The starting design is a helical minibinder of 71 residues, and its target is a multiubiquitin domain-containing protein from Alphaproteobacteria.

Target sequence: MPSQFQFNVNGVEYVTNDQLVSGREIRTAANLVPSSDFVLIELGDKTSRSVGLEEMVDLSQGTGAFLSFEGDRVFTLTINERGYEWGSATISAANIRRYASIPEDHDLFLDNDADKPIEADGEVNLGRKGAERIVSKPKEKVKIFVNTREKFVDPGRISFSQVVRLAFPELPVGPNTSFTVSYLKGPDDKPEGTLVEGESVKVRKGMRFNVSATDKS

Starting design: SEELEEFRRMLRELLEEAQRALRDPRFKEAYYQKMRQVRRYVRRHPSEEIQQEFVEFYRRYRHMMRAISRQ

In silico complex, binder last:
Amino acid sequence: MPSQFQFNVNGVEYVTNDQLVSGREIRTAANLVPSSDFVLIELGDKTSRSVGLEEMVDLSQGTGAFLSFEGDRVFTLTINERGYEWGSATISAANIRRYASIPEDHDLFLDNDADKPIEADGEVNLGRKGAERIVSKPKEKVKIFVNTREKFVDPGRISFSQVVRLAFPELPVGPNTSFTVSYLKGPDDKPEGTLVEGESVKVRKGMRFNVSATDKS
Amino acid sequence: SEELEEFRRMLRELLEEAQRALRDPRFKEAYYQKMRQVRRYVRRHPSEEIQQEFVEFYRRYRHMMRAISRQ
Repeated sequence: MPSQFQFNVNGVEYVTNDQLVSGREIRTAANLVPSSDFVLIELGDKTSRSVGLEEMVDLSQGTGAFLSFEGDRVFTLTINERGYEWGSATISAANIRRYASIPEDHDLFLDNDADKPIEADGEVNLGRKGAERIVSKPKEKVKIFVNTREKFVDPGRISFSQVVRLAFPELPVGPNTSFTVSYLKGPDDKPEGTLVEGESVKVRKGMRFNVSATDKS
Repeated sequence: SEELEEFRRMLRELLEEAQRALRDPRFKEAYYQKMRQVRRYVRRHPSEEIQQEFVEFYRRYRHMMRAISRQ
């Protein structure tokens, strides 16, 4: 019984009756001609690897997802000790996260610069001498105080509702309860203030929140 | 069938070329030429038996074929 198989190149879908296709055939189907002018990268779960012109791909195995790059050079990198191949001299942080399955609560670092996270909209240059090595690490928590109790929270912004939940983790929130949130030692542009429903504030190390609950009955 | 026996002979020849190319990259192009011949046969003889035979051959020898492509 003949089967139909699918693959995509650069997000565009193609159909074939062949389970096994060559890298040349994938390129030709996507109008990437002459095929020798293009690098083809097969994408998978925690994998990216180049596909040669005459290399066979089993479309019943793997993702059937490919990216193409104009040129003839394959670049390499490691991400969390796994090897990856790429078709351009740069790779975005977004693509690193996607193809190495990096959780949102982790930051990316060049292995030789562990103090500076790679920006979320940043890129890594793969054309430099030496292999680029990338690692991910859990985001560092920031120590704050909520009603004098130490809390450790993600860096960035914290919302009114998050602070209230830290202060009263088991108290049900309902229409008959009102909360007042104030803070000290906050961000440089507003070191102290209040926080109302729907607002957030930048977290600073040592920031102090005071949260009160008032029954409206 | 006569087509299936002919195809099996082509696959044995492909395997020999692959083994040679793995030992000596100078035979890599000859291996690719044989692979294209095999692919052409499969397209010209669209039977389920021929396709299944080719897929099983690939599954058995895929690591060798990938190693050749990486040379």

Every structure and binding effect described here comes from computation, and none has been measured in a laboratory.

The binder meets the target with its second and third helices. Its Met35, Phe54, Val55 and Tyr58 gather around a hydrophobic patch formed by the target's Leu20 and Met56. Next to this patch, the binder's Arg39 and Arg43 form salt bridges with the target's Asp18 and Glu25. Further salt bridges link the binder's Arg36, Arg59 and Arg70 to the target's Glu54, Asp58 and Glu85, respectively. Each mutant is made from the running best, initially this design, and compared with it.

## Mutant 1: Y58W

Y58W is predicted to be harmless, leaving binding about where it was. In helix 3, the binder's Tyr58 rests against the target's Leu20, Met56 and Asp58 and forms a hydrogen bond with the Met56 backbone. Tryptophan covers the same residues without that bond, and the binder's Met35 loses contact with Met56. The larger ring may make up for these losses. With no net gain, the starting design remains the running best.

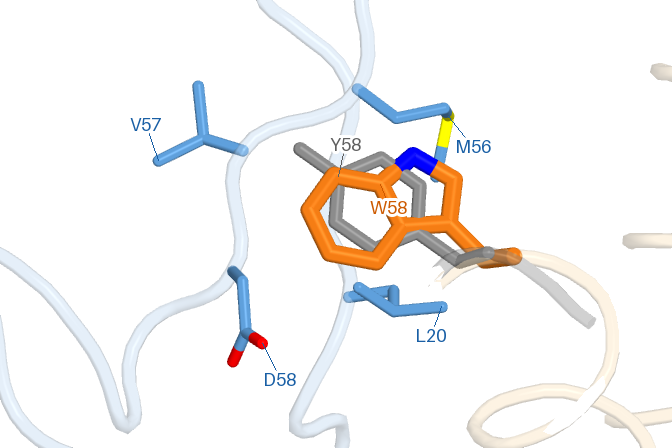
Y58W beside the target's Leu20, Met56 and Asp58, with the old side chain in gray, the new one in orange and target residues in blue. Throughout, dashed lines are the polar contacts of just the one model drawn; the discussion ignores those that don't recur across predictions.

## Mutant 2: Y58E

With Y58E, computed binding goes down sharply. The mutant cannot be placed reliably on the target, so its contacts are unknown. Glutamate would remove the ring that covers the target's Leu20 and Met56 and bring a negative charge close to its Asp58, and either change could be costly. The edit is dropped.

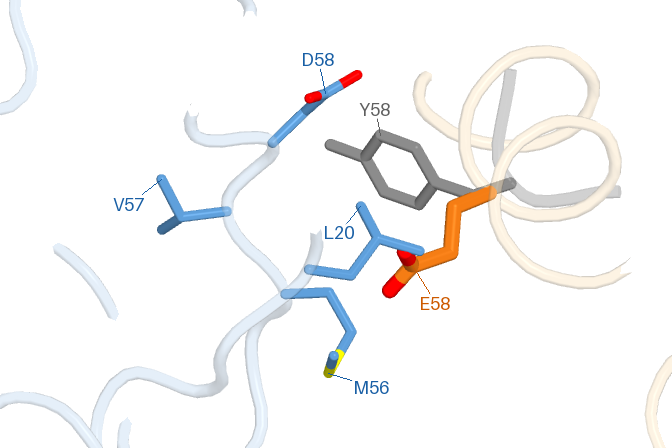
Y58E, laid onto the earlier design's pose, near the target's Leu20, Met56 and Asp58.

## Mutant 3: Y32N+R66E+R70N

Y32N+R66E+R70N scores below the running best. In helix 2, Asn32 keeps the contact that tyrosine made with the target's Glu54. In helix 3, Glu66 swaps one possible repulsion for another: arginine lay near the target's Arg49, and glutamate lies near its Glu55. Asn70 gives up arginine's hydrogen bonds to the target's Ser50 and its salt bridge to Glu85, while the binder's Tyr58 slips off Asp58. These losses plausibly contribute, but no single edit can be blamed, and none is kept.

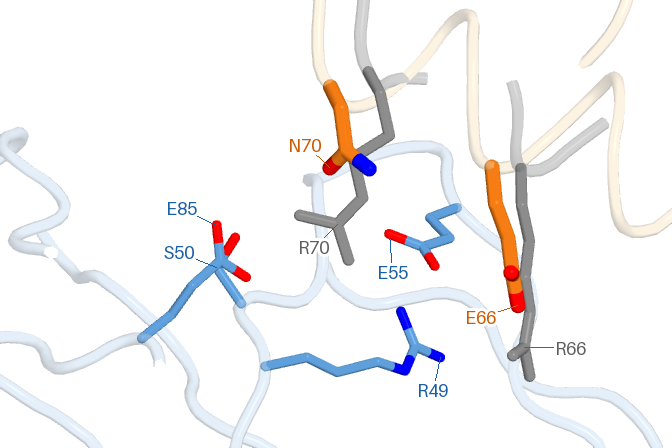
R66E+R70N with the target's Arg49, Ser50, Glu55 and Glu85.

## Mutant 4: S69N

Predicted affinity increases with S69N. Near the end of helix 3, the binder's Ser69 only grazes the target's Glu55, whereas asparagine settles against it. The binder's Arg66 also stops pressing against the target's Arg49, though the two charges remain close. A slightly longer, neutral polar side chain probably fits this acidic edge better. This mutant becomes the running best.

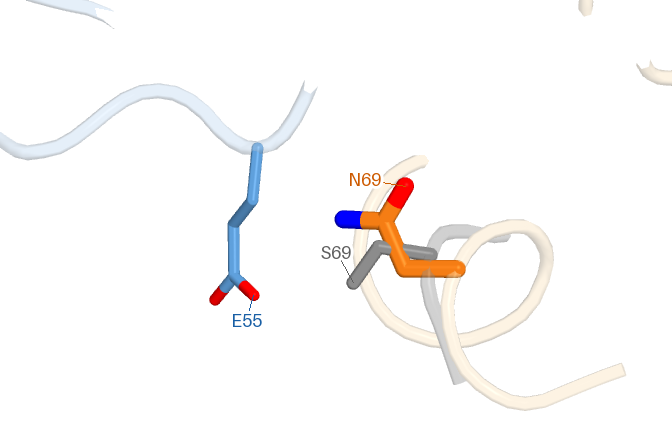
S69N next to the target's Glu55.

## Mutant 5: M35F

M35F is predicted to weaken binding. In helix 2, both methionine and phenylalanine contact the target's Met56, but the mutant loses the contact between the binder's Asn69 and the target's Glu55. A rigid ring may fit less easily than flexible methionine and nudge the helices out of place. Met35 stays.

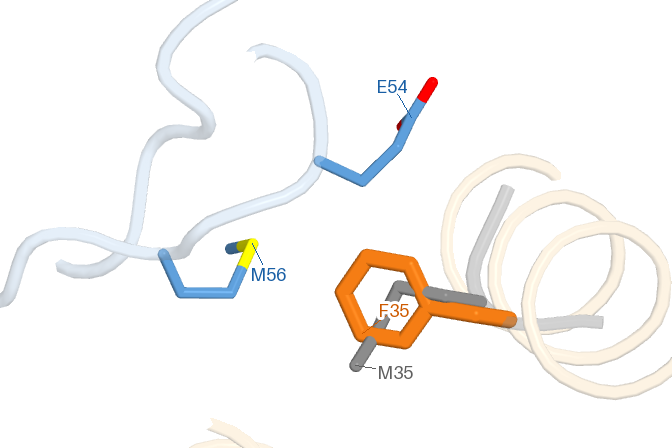
M35F beside the target's Glu54 and Met56.

## Mutant 6: R59H+R66Y+N69Y

Computed binding goes down for R59H+R66Y+N69Y, all in helix 3. His59 reduces the salt bridge with the target's Asp58 to a hydrogen bond. Tyr66 removes the positive charge near the target's Arg49 but only brushes Glu55, and Tyr69 leaves Glu55 for Gly52.

Elsewhere, the binder's Gln51 gains a hydrogen bond to the target's Gln19 backbone. However, its Met35 loses contact with Met56, its Tyr58 loses the bond to that residue's backbone, and its Arg70 loses a bond to Ser50. The losses appear to outweigh the gains, and the running best stands.

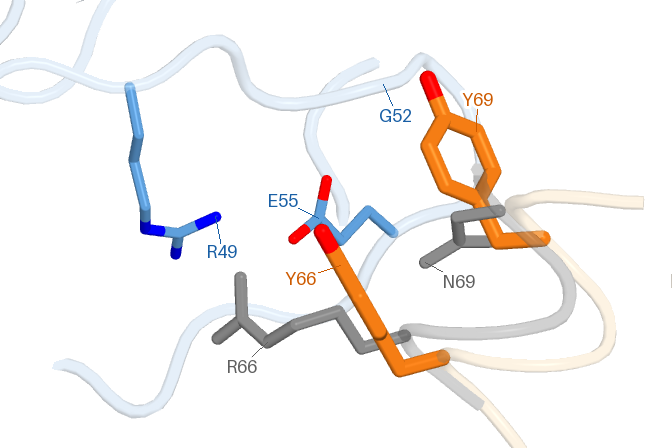
R66Y+N69Y with the target's Arg49, Gly52 and Glu55.

## Mutant 7: R59I

R59I is predicted to be harmful. The binder's Arg59 pairs with the target's Asp58, while the short, uncharged isoleucine only skims Asp58 and Gln19. Farther along the helix, Arg70 loses its links to the target's Ser50 and Glu85. This single edit suggests that a long, charged side chain suits this polar rim better than a hydrophobic one. Arg59 is retained.

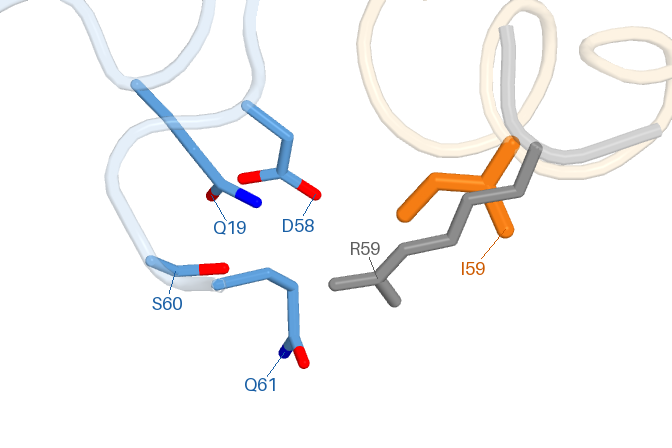
R59I near the target's Gln19, Asp58, Ser60 and Gln61.

## Mutant 8: Q51W+N69F+R70K

Q51W+N69F+R70K scores far below the running best. Before these helix 3 edits, the binder's Gln51 lightly touches the target's Asn17, Asn69 rests on Glu55, and Arg70 engages Ser50 and Glu85. Afterward, the binding position is too uncertain to interpret. Bulky rings may be a poor match for these polar surroundings, but the cause is unresolved. All three edits are discarded.

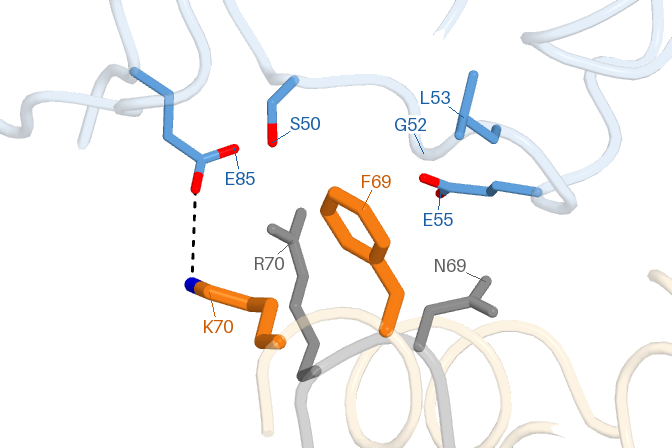
N69F+R70K with the target's Ser50, Gly52, Glu55 and Glu85.

## Mutant 9: R39K+F54W+Y58F

R39K+F54W+Y58F is predicted to strengthen binding. In the running best, Arg39 of helix 2 forms salt bridges with the target's Asp18 and Glu25. Lysine keeps the Glu25 bridge, bonds to the Leu20 backbone and lies against Met56, so it serves both the acidic and the hydrophobic patch.

In helix 3, Trp54 contacts the target's Leu20, where phenylalanine had touched both Leu20 and Met56. Phe58 still covers both, although it lacks tyrosine's hydrogen bond. The binder's Arg70 loses a bond to the target's Ser50 but also escapes the nearby charge of Arg49. A better fit around Leu20 may explain the gain, though the credit belongs to the edits as a group. They all enter the new running best.

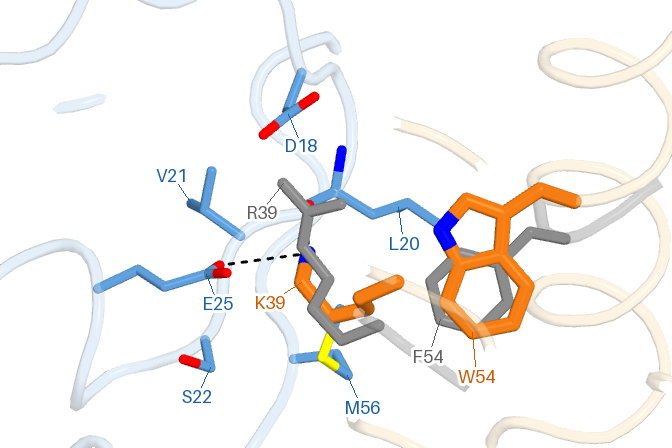
R39K+F54W among the target's Asp18, Leu20, Glu25 and Met56.

## Mutant 10: Y32H+V55H+F58M

Predicted affinity decreases steeply with Y32H+V55H+F58M. The binder's Tyr32 had rested on the target's Glu54, Val55 on Gln19 and Leu20, and Phe58 on Leu20 and Met56. No dependable arrangement emerges for the mutant. Placing polar histidine by Leu20 while removing the neighboring ring could undermine the hydrophobic center, although these effects cannot be separated. The running best is unchanged.

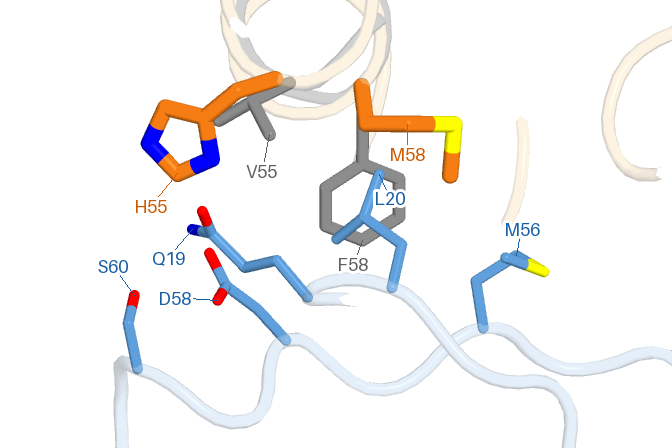
V55H+F58M, laid onto the earlier design's pose, near the target's Gln19, Leu20 and Met56.

## Mutant 11: R43L+F58Y

Computed binding goes up with R43L+F58Y. In helix 2, leucine gives up Arg43's salt bridges to the target's Asp18 and Glu25 and only lightly touches them and Thr16. The restored Tyr58 covers Leu20 and Met56, as phenylalanine did.

The gains appear at other binder residues. Lys39 adds a salt bridge to the target's Asp18, Val42 settles against Asp18, and Pro46 meets Pro2, while Asn69 loses contact with Glu55. Leucine may let this end of the helix sit closer while lysine takes over the charge pairing, but its role is not isolated from that of F58Y. Both edits are carried forward in the new running best.

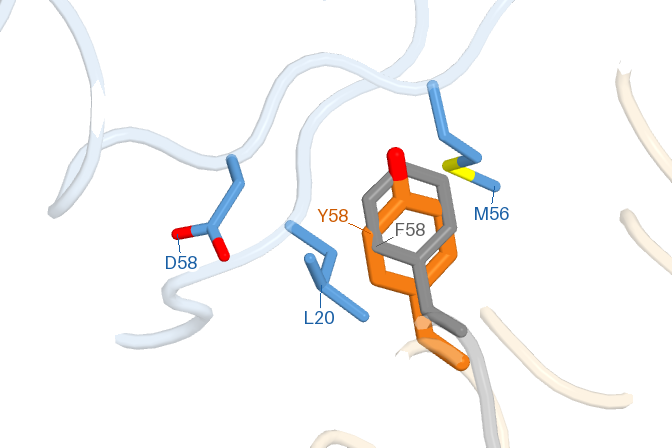
F58Y against the target's Leu20, Met56 and Asp58.

## Mutant 12: P46H+Q51V+Y58K

P46H+Q51V+Y58K is predicted to be very harmful. It removes the loop proline that meets the target's Pro2, the glutamine that now forms a hydrogen bond with Asp18, and the ring over Leu20 and Met56. The mutant finds no convincing position on the target. Valine cannot make glutamine's bond, and charged lysine seems ill suited to a hydrophobic patch, but any of the edits could contribute. None is adopted.

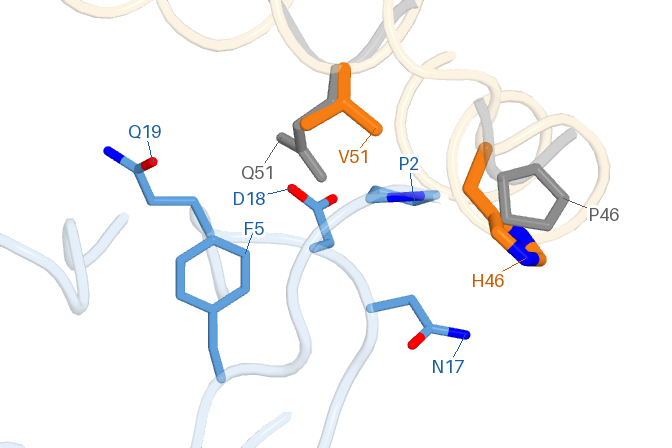
P46H+Q51V, laid onto the earlier design's pose, near the target's Pro2, Asn17 and Asp18.

## Mutant 13: P46Q+Y58M

For P46Q+Y58M, computed binding falls a long way. The residues that contact the target's Pro2 and its Leu20 and Met56 are again replaced, and the modelled complex is unreliable. Methionine is hydrophobic, so the result hints that position 58 needs a ring's shape as well. Losing proline's rigidity in the loop could also be responsible. Pro46 and Tyr58 remain.

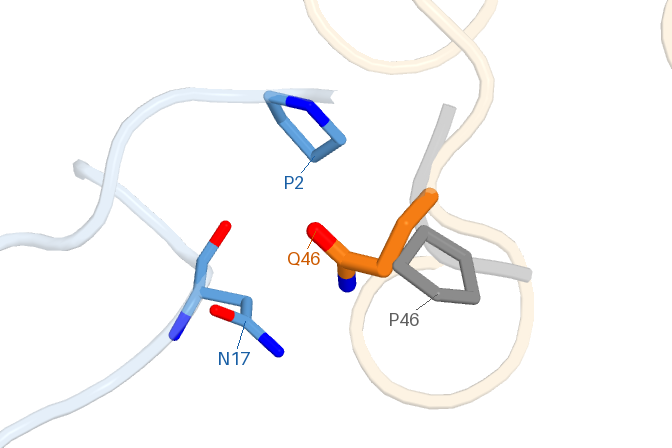
P46Q, laid onto the earlier design's pose, near the target's Pro2 and Asn17.

## Mutant 14: R59F+R66M

R59F+R66M is predicted to weaken binding greatly. By now the binder's Arg59 only skirts the target's Gln19, Asp58, Ser60 and Gln61, so a lost salt bridge cannot be the explanation. Position 66 makes no lasting contact as either arginine or methionine. Phe59 lies against the target's Leu20 and the binder shifts, breaking the contacts of its Val42 and Gln51 with Asp18 and of its Pro46 with Pro2. The new ring may draw the binder out of position. Neither edit is kept.

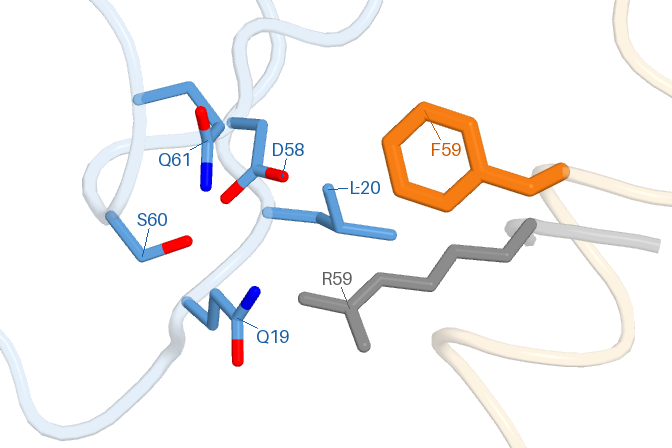
R59F among the target's Gln19, Leu20, Asp58, Ser60 and Gln61.

## Mutant 15: L15E+R62K

Predicted affinity decreases with L15E+R62K. Neither position 15 in helix 1 nor position 62 in helix 3 holds a contact with the target, before or after, so the contacts do not explain the result. Replacing leucine with a charged residue might unsettle the binder's own fold. The running best stays as it is.

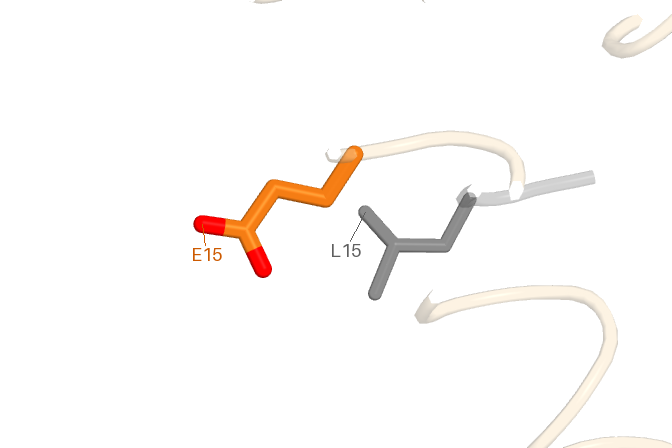
L15E, with no target residue close enough to be drawn.

## Mutant 16: L43A

L43A scores far below the running best. The binder's Leu43 only grazes the target's Thr16, Asp18 and Glu25, and alanine falls short of them. Although Gln51 gains a hydrogen bond to the target's Asn17 backbone, the binder loses the Lys39 salt bridge to Asp18, the Val42 contact with Asp18 and the Pro46 contact with Pro2. These are the contacts that arrived with mutant 11, which suggests that leucine's bulk helps position its neighbors. The edit is not kept.

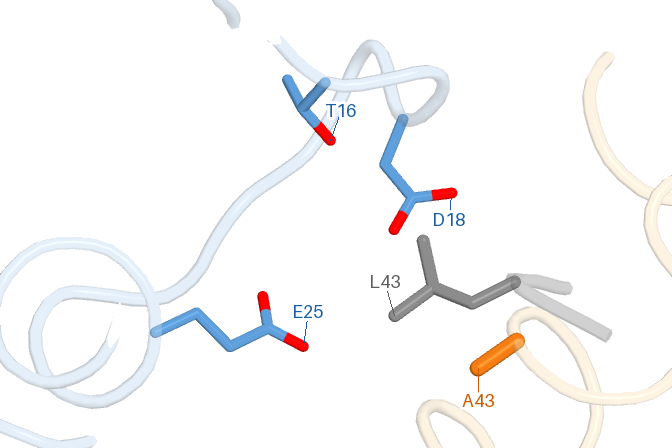
L43A near the target's Thr16, Asp18 and Glu25.

## The final design

The best design overall is mutant 11, which differs from the start by R39K+R43L+F54W+S69N. Its predicted binding is far stronger than that of the starting design, and its interface is modelled with confidence.

Final design: SEELEEFRRMLRELLEEAQRALRDPRFKEAYYQKMRQVKRYVLRHPSEEIQQEWVEFYRRYRHMMRAINRQ

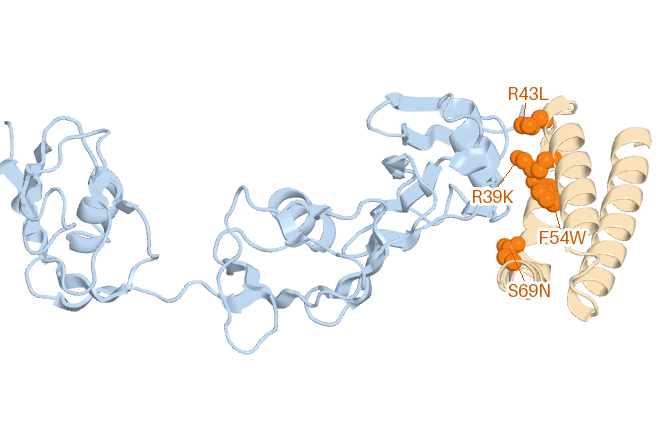
The final complex, with the target in pale blue, the binder in pale orange and the side chains that differ from the start as orange spheres.

## What this target wants from a binder

The predictions favor hydrophobic cover for the target's Leu20 and Met56. Binder position 58 does best with an aromatic ring, and tyrosine, tryptophan and phenylalanine all appear workable. Methionine is preferred to phenylalanine at 35, while Trp54 lies against Leu20 and Val55 against the neighboring Gln19.

At the target's acidic Asp18 and Glu25, the predictions favor a positive side chain at binder position 39. In the final design, Lys39 bridges both and also reaches the Leu20 backbone and Met56. Gln51 and Trp54 add hydrogen bonds to Asp18, Val42 rests against it, and Leu43 appears to support this region. At the edges, the binder's Pro46 meets the target's Pro2, and its Tyr32 and Arg36 engage Glu54. Asparagine is favored over serine at 69, although its contact with Glu55 does not persist.

The predictions argue against a charged or nonaromatic residue at 58, a hydrophobic replacement for Arg59, and shrinking Leu43 to alanine. Mutants with a bulky ring at 69 or without Pro46 also fare poorly in the computations, though always alongside other edits.